Researcher: The target is the Drosophila transcription elongation factor SPT4: MAFDAIPKDLRGLRACLVCSLVKSFDQFETDGCENCEEFLRMKNNKDNVYDHTSNNFDGIIALTTPTDSWVAKWQRLSRFTRGIYAISVSGTLPQSTLRDMKNRGIVYKSRDRSQR
The starting antibody Fv is: VH: EVQLVESGGGLVQPGGSLRLSCAASGFTVGYHLMNWVRQAPGKGLEWVGEISYSAMGGTTHYAESVKGRFTISRDDSKNSLYLQMNSLKTEDTAVYYCARILLPGGSGLNSDRNKSPWGQGTTVTVSS VL: DIVMTQTPLSLSVTPGQPASISCKSSQSLLHSDGVTYLNWVLQKPGQSPQRLIYEASNRASGVPDRFSGSGSGTDFTLKISRVEAEDVGVYYCMQTLKLITFGQGTKLEIK

Predicted structure:
């Protein structure tokens, strides 16, 4: 596998509510979300892992080539890291997190596609 | 709509082989953890094996009772799951289901209530 | 393998009366992620199994609120507050912490 952060176990998986990156709870607590750590701050913070990820997700795909686009650079987000990603994620970010993201100019769009 | 349809069941002698198919519609099988489960006549459900997400390597695991004799595979071009059954025994007589069995995280959304499909089953009879 | 043991194996209930089914696992189903990997499924006559309860106590969508799951660790219970004719079938507990295993099943019939 060419991926740095592929979980080895199917249990305990969660998806980041912002970018859909899939990792175990322990991986999120240890390494954070590679795409979102600056504002989601999951590293060494169990409460932020619970608040900013969800175990309610559907489908797993590989992203082996980071998506480069002027849109990603325009939004000032890190490029997507290589890894596995959920197709759909359901959950609600805390209002304080949404406000912090807005203040940083980060556009949040729900990744919940569960009604289809 | 999300649907699974099994086929390929039949009558076979002990020591024989069969290949079961499971055609999926409404979702991509490689994006999910997929399972085979069987039910012998008048008996309960018995898990047979699984095949993991394609993105996680498509790793398979099997119940001890079938390990070494059964092989699960997936064909993405046909959106289908297969169970190759070799060295069949009379104990393998059962209705065989393919299923997307949900785990917390990874096999479907809890809010997507009709998206934990099981097929209708296909009957395998192993008899002299 | 995790052994799942259900009691009773058969249950005959007058309509409108409660029913209770017990499931015991040979080891704890609580994962370090804080989630209990215990499910209840129902197989109605002539049908494929369908999910009733996940994570020990959460009802799957479309499942009436007369169904409830409880328990933790190794001891779990499915309760039906008022049994209806449509509830007949075989109920299985199912663990998904390790390689999947089912209980023996509990057949529910109407008196």
């Amino acid at each position: 596998m060419a991926f740095d952060a592929i979980p080895k176990d199917l249990r305990g998986l969660r998806a980041c509510l912002v970018c859909s990156l899939v990792k175990s709870f322990d991986q999120f607590e240890t390494d954070g979300c590679e795409n979102c750590e600056e504002f989601l701050r999951m590293k060494n913070n169990k409460d932020n892992v619970y608040d900013h990820t969800s175990n309610n997700f559907d489908g797993i795909i590989a992203l082996t080539t980071p998506t480069d686009s002027w849109v990603a650079k325009w939004q000032r987000l890190s490029r997507f890291t290589r890894g596995i990603y959920a197709i759909s994620v359901s959950g609600t970010l805390p209002q304080s997190t949404l406000r912090d993201m807005k203040n940083r100019g980060i556009v949040y769009k729900s990744r919940d596609r569960s009604q289809r | 709509e999300v649907q699974l349809v099994e086929s390929g069941g039949g009558l076979v002698q002990p020591g024989g082989s069969l290949r079961l198919s499971c055609a999926a519609s409404g979702f991509t099988v490689g994006y999910h953890l997929m399972n085979w489960v069987r039910q012998a006549p008048g008996k309960g459900l018995e898990w047979v094996g699984e095949i993991s997400y394609s993105a996680m390597g498509g790793t398979t695991h099997y119940a001890e009772s079938v390990k070494g004799r059964f092989t699960i595979s997936r064909d993405d071009s046909k959106n289908s799951l297969y169970l190759q059954m070799n060295s069949l025994k009379t104990e393998d007589t059962a209705v065989y289901y393919c299923a997307r069995i949900l785990l917390p995280g990874g096999s479907g959304l809890n809010s997507d209530r009709n998206k934990s499909p099981w097929g209708q089953g296909t009957t395998v009879t192993v008899s002299s | 393998d995790i052994v799942m043991t259900q009691t009773p194996l058969s249950l005959s209930v007058t309509p409108g009366q409660p029913a209770s089914i017990s499931c015991k696992s040979s080891q704890s189903l609580l994962h370090s992620d804080g989630v209990t990997y215990l499910n209840w499924v129902l197989q109605k006559p002539g049908q494929s199994p369908q999910r009733l309860i996940y994570e020990a106590s959460n009802r799957a969508s479309g499942v009436p609120d007369r169904f409830s799951g409880s328990g933790s660790g190794t001891d779990f219970t499915l309760k039906i507050s008022r049994v209806e004719a449509e509830d007949v079938g075989v109920y299985y507990c199912m663990q998904t912490l390790k390689l999947i295993t089912f209980g023996q099943g509990t057949k529910l019939e109407i008196k």
How does it sit?

Modeller: These structures and binding effects, however plausible, are computed rather than measured. Numbering is sequential along each chain; binder residues carry HC (heavy) or LC (light), and the rest are the target's. HC Tyr31 pairs backbones with Ile60, while HC Met56 lies against Pro7, Leu10 and Ile84. In the third heavy loop, HC Leu103 meets Leu10 and Arg11, and later residues run along Asn55 to Asp58. The light chain gathers around Arg11 and Gly12.

Researcher: Should HC p.Tyr31Phe, p.Met56Ile and p.Gly105Val go into affinity maturation?

Modeller: No; they are predicted to undermine binding badly. No reliable pose emerges, so contacts cannot say why. Valine might strain the backbone where HC Gly105 bonds to Asn55, but no replacement is isolated.

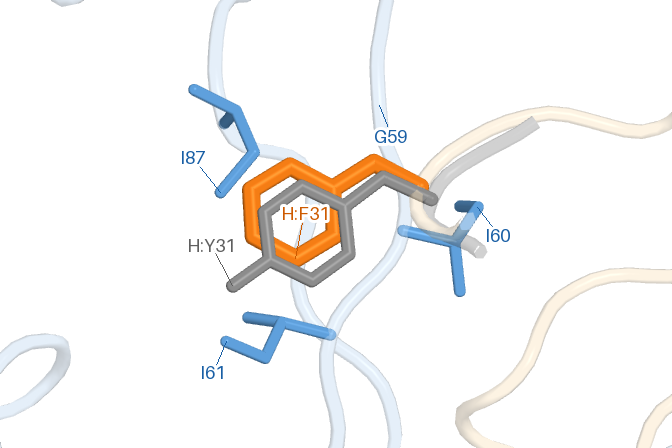
HC p.Tyr31Phe, old side chain gray and new orange, with target Gly59, Ile60, Ile61 and Ile87 in blue. The close-ups each come from a single predicted structure, whose polar contacts are dashed; the text goes by what most predictions agree on, which may be fewer bonds.

Researcher: What's the verdict on HC p.Leu103Ala with p.Asp112Glu?

Modeller: Unfavourable, with weaker predicted binding. HC Glu112 escapes the like charge of Asp58 and hydrogen-bonds to Gln115, but HC Ala103 gives up leucine's hold on Leu10 and Arg11. The pose shifts and further Leu10 contacts go, which probably outweighs the gain.

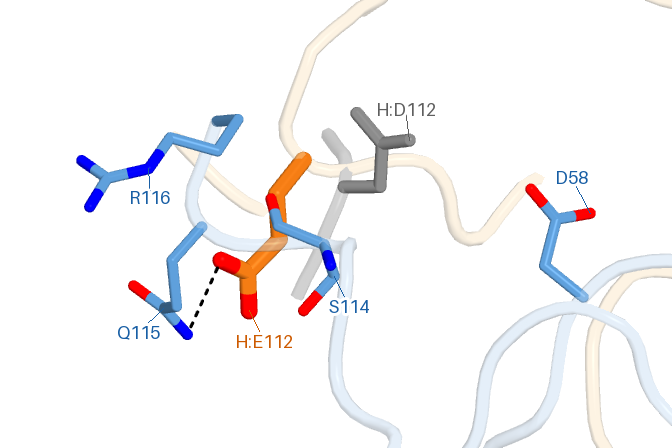
HC p.Asp112Glu with target Asp58, Ser114, Gln115 and Arg116.

Researcher: Rank HC p.Met56Phe plus LC p.Leu97Tyr and p.Lys98Ser against the starting design.

Modeller: The starting design is predicted to bind more strongly. HC Phe56 reaches Ile6, Leu13 and Ile60 but leaves Pro7, and HC Ala55 and HC Leu109 lose contacts, perhaps displaced by the rigid ring. LC Tyr97 keeps its backbone bond to Arg11; LC Ser98 does not.

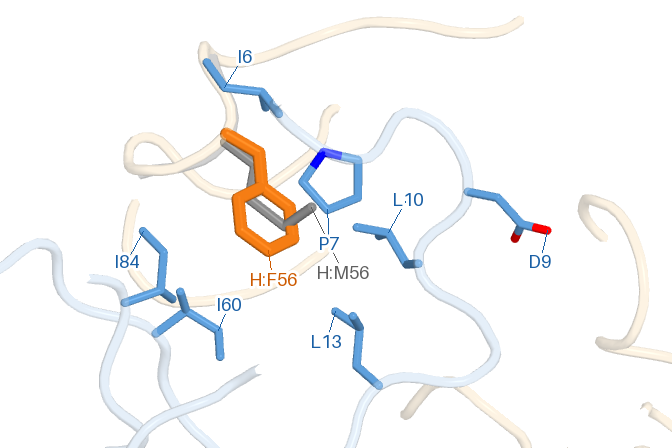
HC p.Met56Phe with target Ile6, Pro7, Leu10, Leu13, Ile60 and Ile84.

Researcher: Would HC p.His32Tyr with LC p.Leu97Tyr and p.Lys98Ser be preferred?

Modeller: Yes, it is predicted to bind slightly better, and all three carry forward. HC Tyr32 trades a hydrogen bond to Asp58 for packing against Asp58 and Gly59, where glycine plausibly leaves room for a broad ring. The previous design shares the light-chain pair, so their difference lies in the heavy chain.

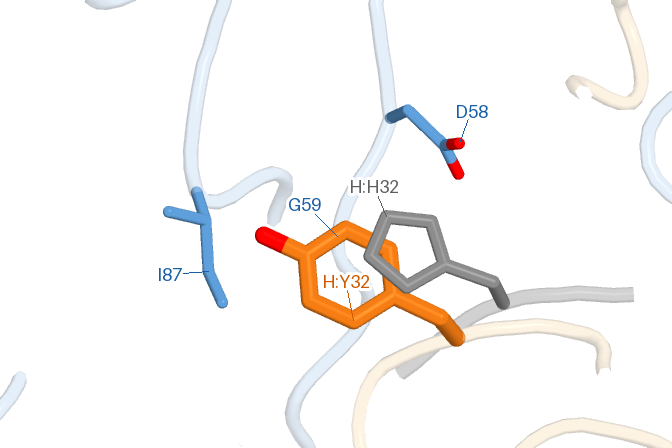
HC p.His32Tyr with target Asp58, Gly59 and Ile87.

Researcher: Do HC p.Ser107Ala and p.Leu109Pro strengthen binding?

Modeller: No, modelled binding gets far weaker. Both positions let go of Asn56, and HC Pro109 also leaves Phe57 for Asp58 and Ser114. The pose shifts, parting LC His31 from Arg11. Proline's restricted backbone may not suit this arrangement of the loop.

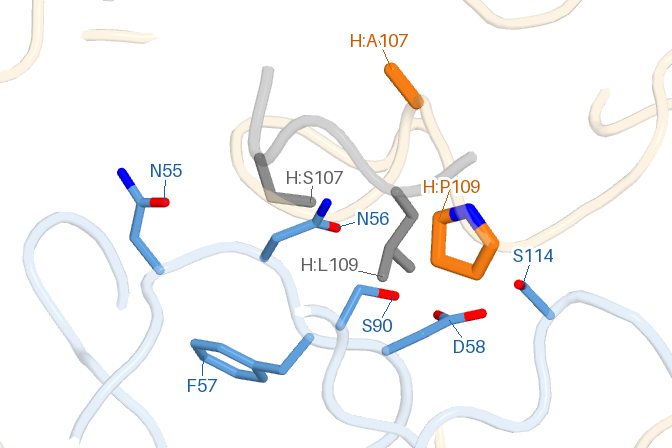
HC p.Leu109Pro and p.Ser107Ala with target Asn56, Phe57, Asp58 and Ser114.

Researcher: Where does HC p.Pro104Asn with LC p.Thr96Ile stand relative to the best design so far?

Modeller: Ahead in predicted binding, and both are kept. HC Pro104 rests on Leu10, whereas HC Asn104 hydrogen-bonds to the backbone of Asn55 and Phe57, as proline's side chain cannot. LC Ile96 retains the backbone bond to Arg11, so asparagine is the likelier contributor, though unproven.

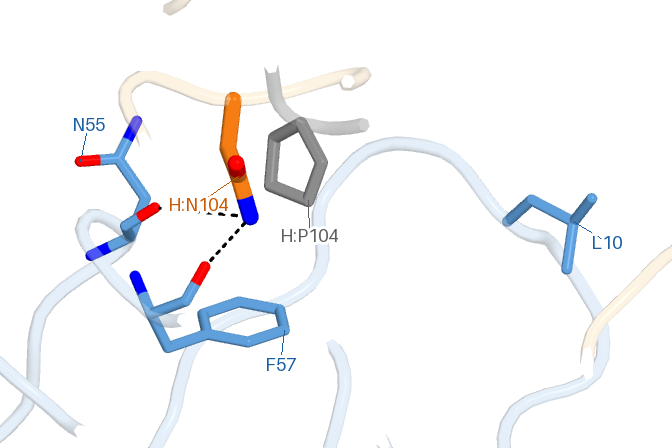
HC p.Pro104Asn with target Leu10, Asn55 and Phe57.

Researcher: Should HC p.Gly108Trp and p.Leu109Thr, with LC p.Tyr37Asp, go into maturation?

Modeller: No; they are expected to weaken binding. HC Trp108 loses glycine's backbone bonds to Ser90 and Ser114, although HC Thr109 bonds to Asp58. LC Asp37 abandons Arg11 and Gly12, and neighbouring light-chain contacts go too. A short acid seems a poor substitute for a ring here, even near arginine.

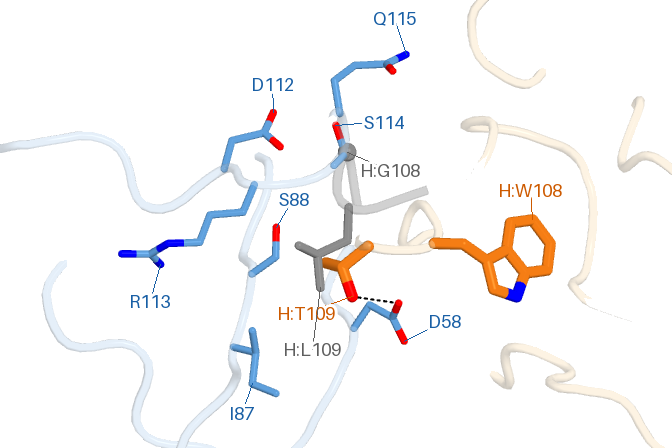
HC p.Leu109Thr and p.Gly108Trp with target Asp58, Ser88 and Ser114.

Researcher: What's the verdict on HC p.Ser107Ala, p.Leu109Pro and p.Ser116Asp?

Modeller: Neutral; predicted binding is about unchanged, and none is kept. HC Ala107 loses serine's side-chain bonds but holds Asp58 and Ser88 through its backbone. HC Pro109 only grazes the target, and HC Asp116 makes no lasting contact. The loop now sits differently, perhaps anchored by HC Asn104, which may explain why the previously costly pair is tolerated.

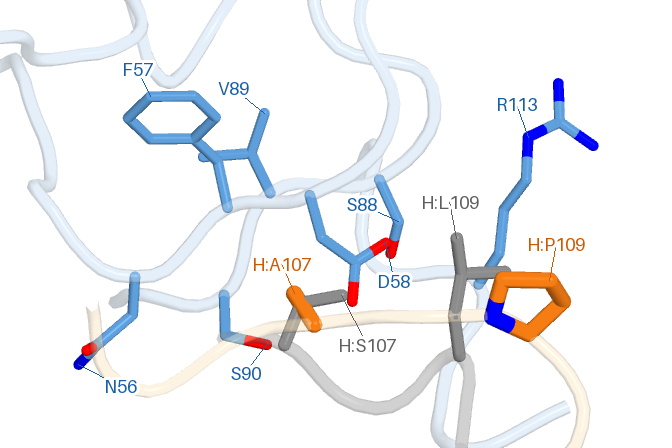
HC p.Ser107Ala and p.Leu109Pro with target Phe57, Asp58, Ser88 and Val89.

Researcher: Rank HC p.Tyr31Asn with p.Leu109Lys against the best design so far.

Modeller: The new design is predicted to be stronger, and both carry forward. HC Asn31 leaves Ile61 but keeps the Ile60 backbone bond and Ile87 contact. HC Lys109 leaves Asp58 and Ser88, merely brushing Ser114 and Gln115. HC Met56 gains Leu13 and HC Asn110 settles against Ser114, but contacts do not clearly explain the improvement.

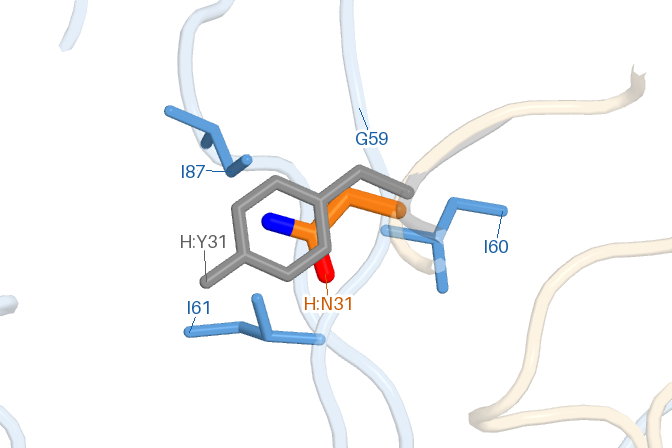
HC p.Tyr31Asn with target Gly59, Ile60, Ile61 and Ile87.

Researcher: Would HC p.Met56Phe with p.Asn104Gly be preferred?

Modeller: No, the best design so far is predicted to bind better. HC Phe56 adds Ile6 and Ile60, but HC Gly104 lacks the amide that bonds to Asn55 and Phe57. Either could be responsible; both designs with this phenylalanine fall behind despite its extra contacts.

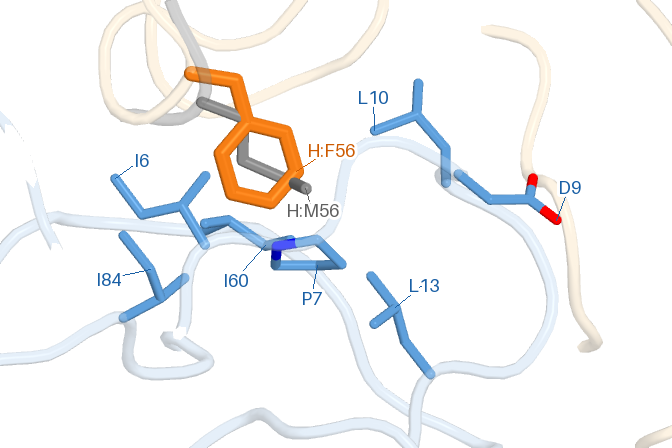
HC p.Met56Phe with target Ile6, Pro7, Leu10, Leu13, Ile60 and Ile84.

Researcher: Do HC p.Tyr32Asn and p.Asn104Pro strengthen binding?

Modeller: No, computed binding gets much weaker. HC Asn32 loses the ring's packing on Asp58 and Gly59, and HC Pro104 loses the bonds to Asn55 and Phe57. The binder shifts and HC Asn31 releases Ile60, suggesting that two supports go at once.

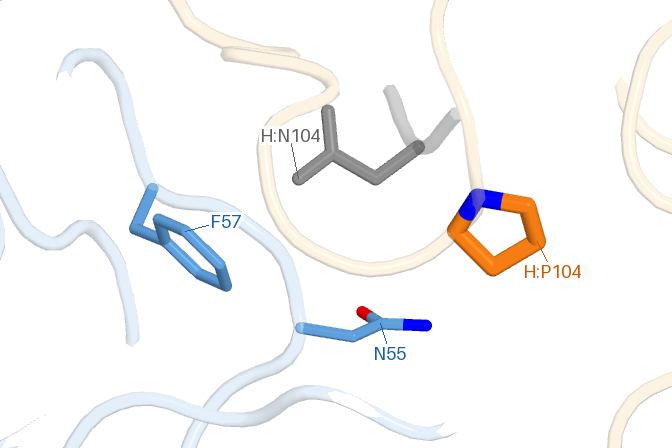
HC p.Asn104Pro with target Asn55 and Phe57.

Researcher: Where does HC p.Gly106Glu with LC p.Asp33Tyr stand?

Modeller: Slightly behind in predicted binding. LC Tyr33 keeps the Gly12 bond and adds Phe25. HC Glu106, like glycine, hardly engages the target, but HC Asn104 loses its Asn55 bond and HC Ser107 its backbone bond to Asp58. A small loop disturbance may offset the new packing.

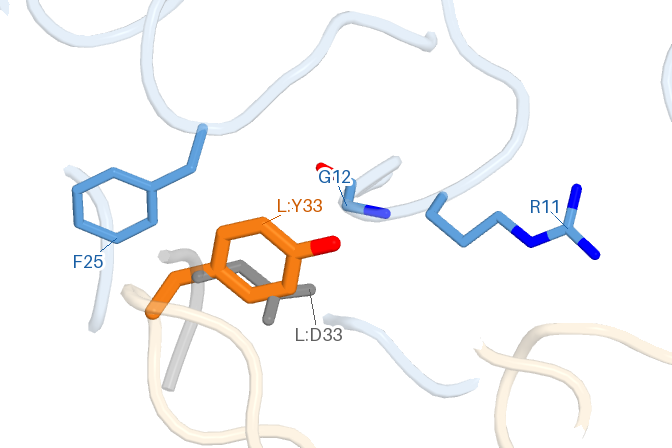
LC p.Asp33Tyr with target Arg11, Gly12 and Phe25.

Researcher: Should HC p.Asn31Ile and LC p.Ser98Gln go into maturation?

Modeller: No; they are predicted to undermine binding. HC Ile31 keeps the Ile60 bond and packs more widely, while LC Gln98, like serine, only skims Arg11. HC Met56 trades Leu13 for Ile6 and HC Asn110 loses its Ser114 packing, but the cause remains unclear.

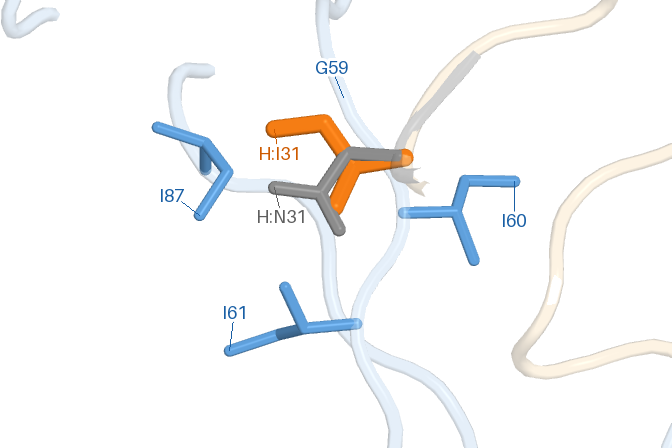
HC p.Asn31Ile with target Gly59, Ile60, Ile61 and Ile87.

Researcher: What's the verdict on HC p.Leu103Glu with LC p.His31Gln?

Modeller: Very unfavourable, with far weaker predicted binding and no dependable pose. Both original residues lie against Arg11, and HC Leu103 also covers Leu10. Placing a charge against that hydrophobic side chain is plausibly costly, though the replacements cannot be separated.

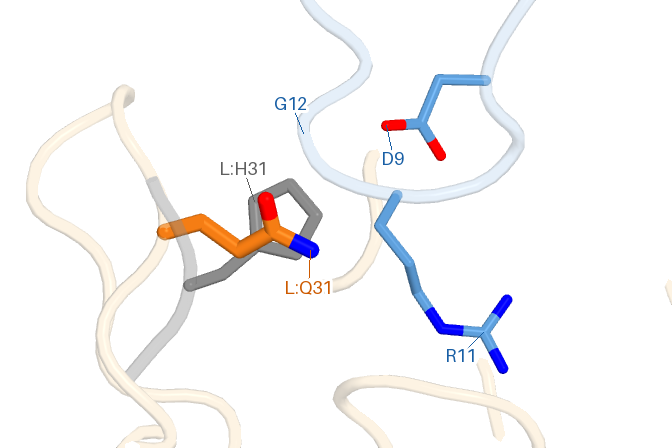
LC p.His31Gln with target Asp9, Arg11 and Gly12.

Researcher: Rank HC p.Ala55Met with p.Gly108Leu against the best design so far.

Modeller: The best design so far is predicted to bind far more strongly. HC Leu108 keeps the backbone bond to Ser90. HC Met55 leaves Ile61 and reaches Ile6 and Ile84, while HC Met56 loses Leu10 and Leu13, and HC Leu33 loses Leu10. The added bulk may push its neighbour off the hydrophobic patch.

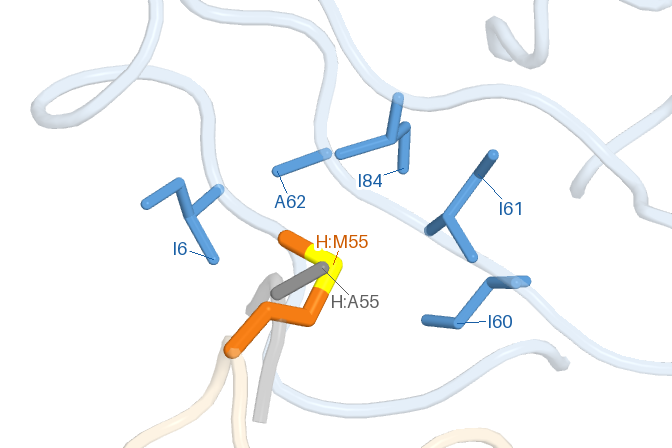
HC p.Ala55Met with target Ile6, Ile60, Ile61, Ala62 and Ile84.

Researcher: Which design is best overall?

Modeller: The one combining HC p.Tyr31Asn, p.His32Tyr, p.Pro104Asn and p.Leu109Lys with LC p.Thr96Ile, p.Leu97Tyr and p.Lys98Ser. It is predicted to bind far better than the start, with a confidently modelled interface: VH: EVQLVESGGGLVQPGGSLRLSCAASGFTVGNYLMNWVRQAPGKGLEWVGEISYSAMGGTTHYAESVKGRFTISRDDSKNSLYLQMNSLKTEDTAVYYCARILLNGGSGKNSDRNKSPWGQGTTVTVSS VL: DIVMTQTPLSLSVTPGQPASISCKSSQSLLHSDGVTYLNWVLQKPGQSPQRLIYEASNRASGVPDRFSGSGSGTDFTLKISRVEAEDVGVYYCMQIYSLITFGQGTKLEIK

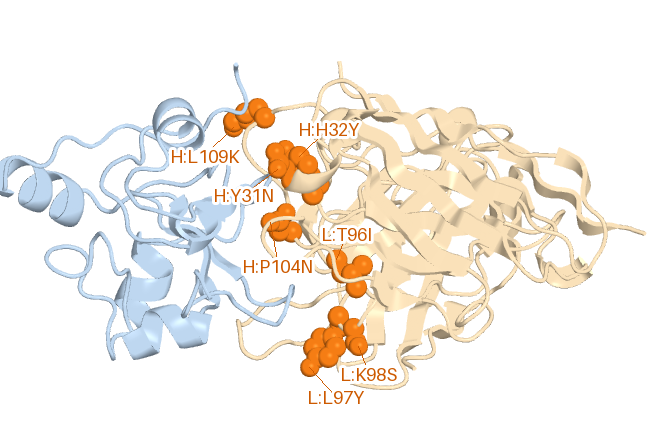
The whole final complex, target pale blue and binder pale orange, with side chains that differ from the start as orange spheres.

Researcher: What does this target want from a binder?

Modeller: The predictions favour hydrophobic cover for Leu10 and its surroundings, from HC Leu33, HC Tyr53, HC Leu103 and a flexible HC Met56 beside a small HC Ala55. Along Asn55 to Ile60, they favour an amide at HC 104, a ring at HC 32 and backbone pairing from HC 31, where asparagine suffices. HC Ser107 and HC Gly108 add bonds to Ser88 and Ser90. Arg11 and Gly12 are held by the rings of LC His31 and LC Tyr37, by LC Asp33, and by backbone bonds from LC 96, 97 and 99.

Because replacements come in groups, individual blame is inferred, but the predictions discourage bulk at HC 55 or 108, phenylalanine at HC 56, shrinking or charging HC 103, and removing the HC 104 amide or the rings around Arg11. Extra contacts alone do not assure better predicted binding.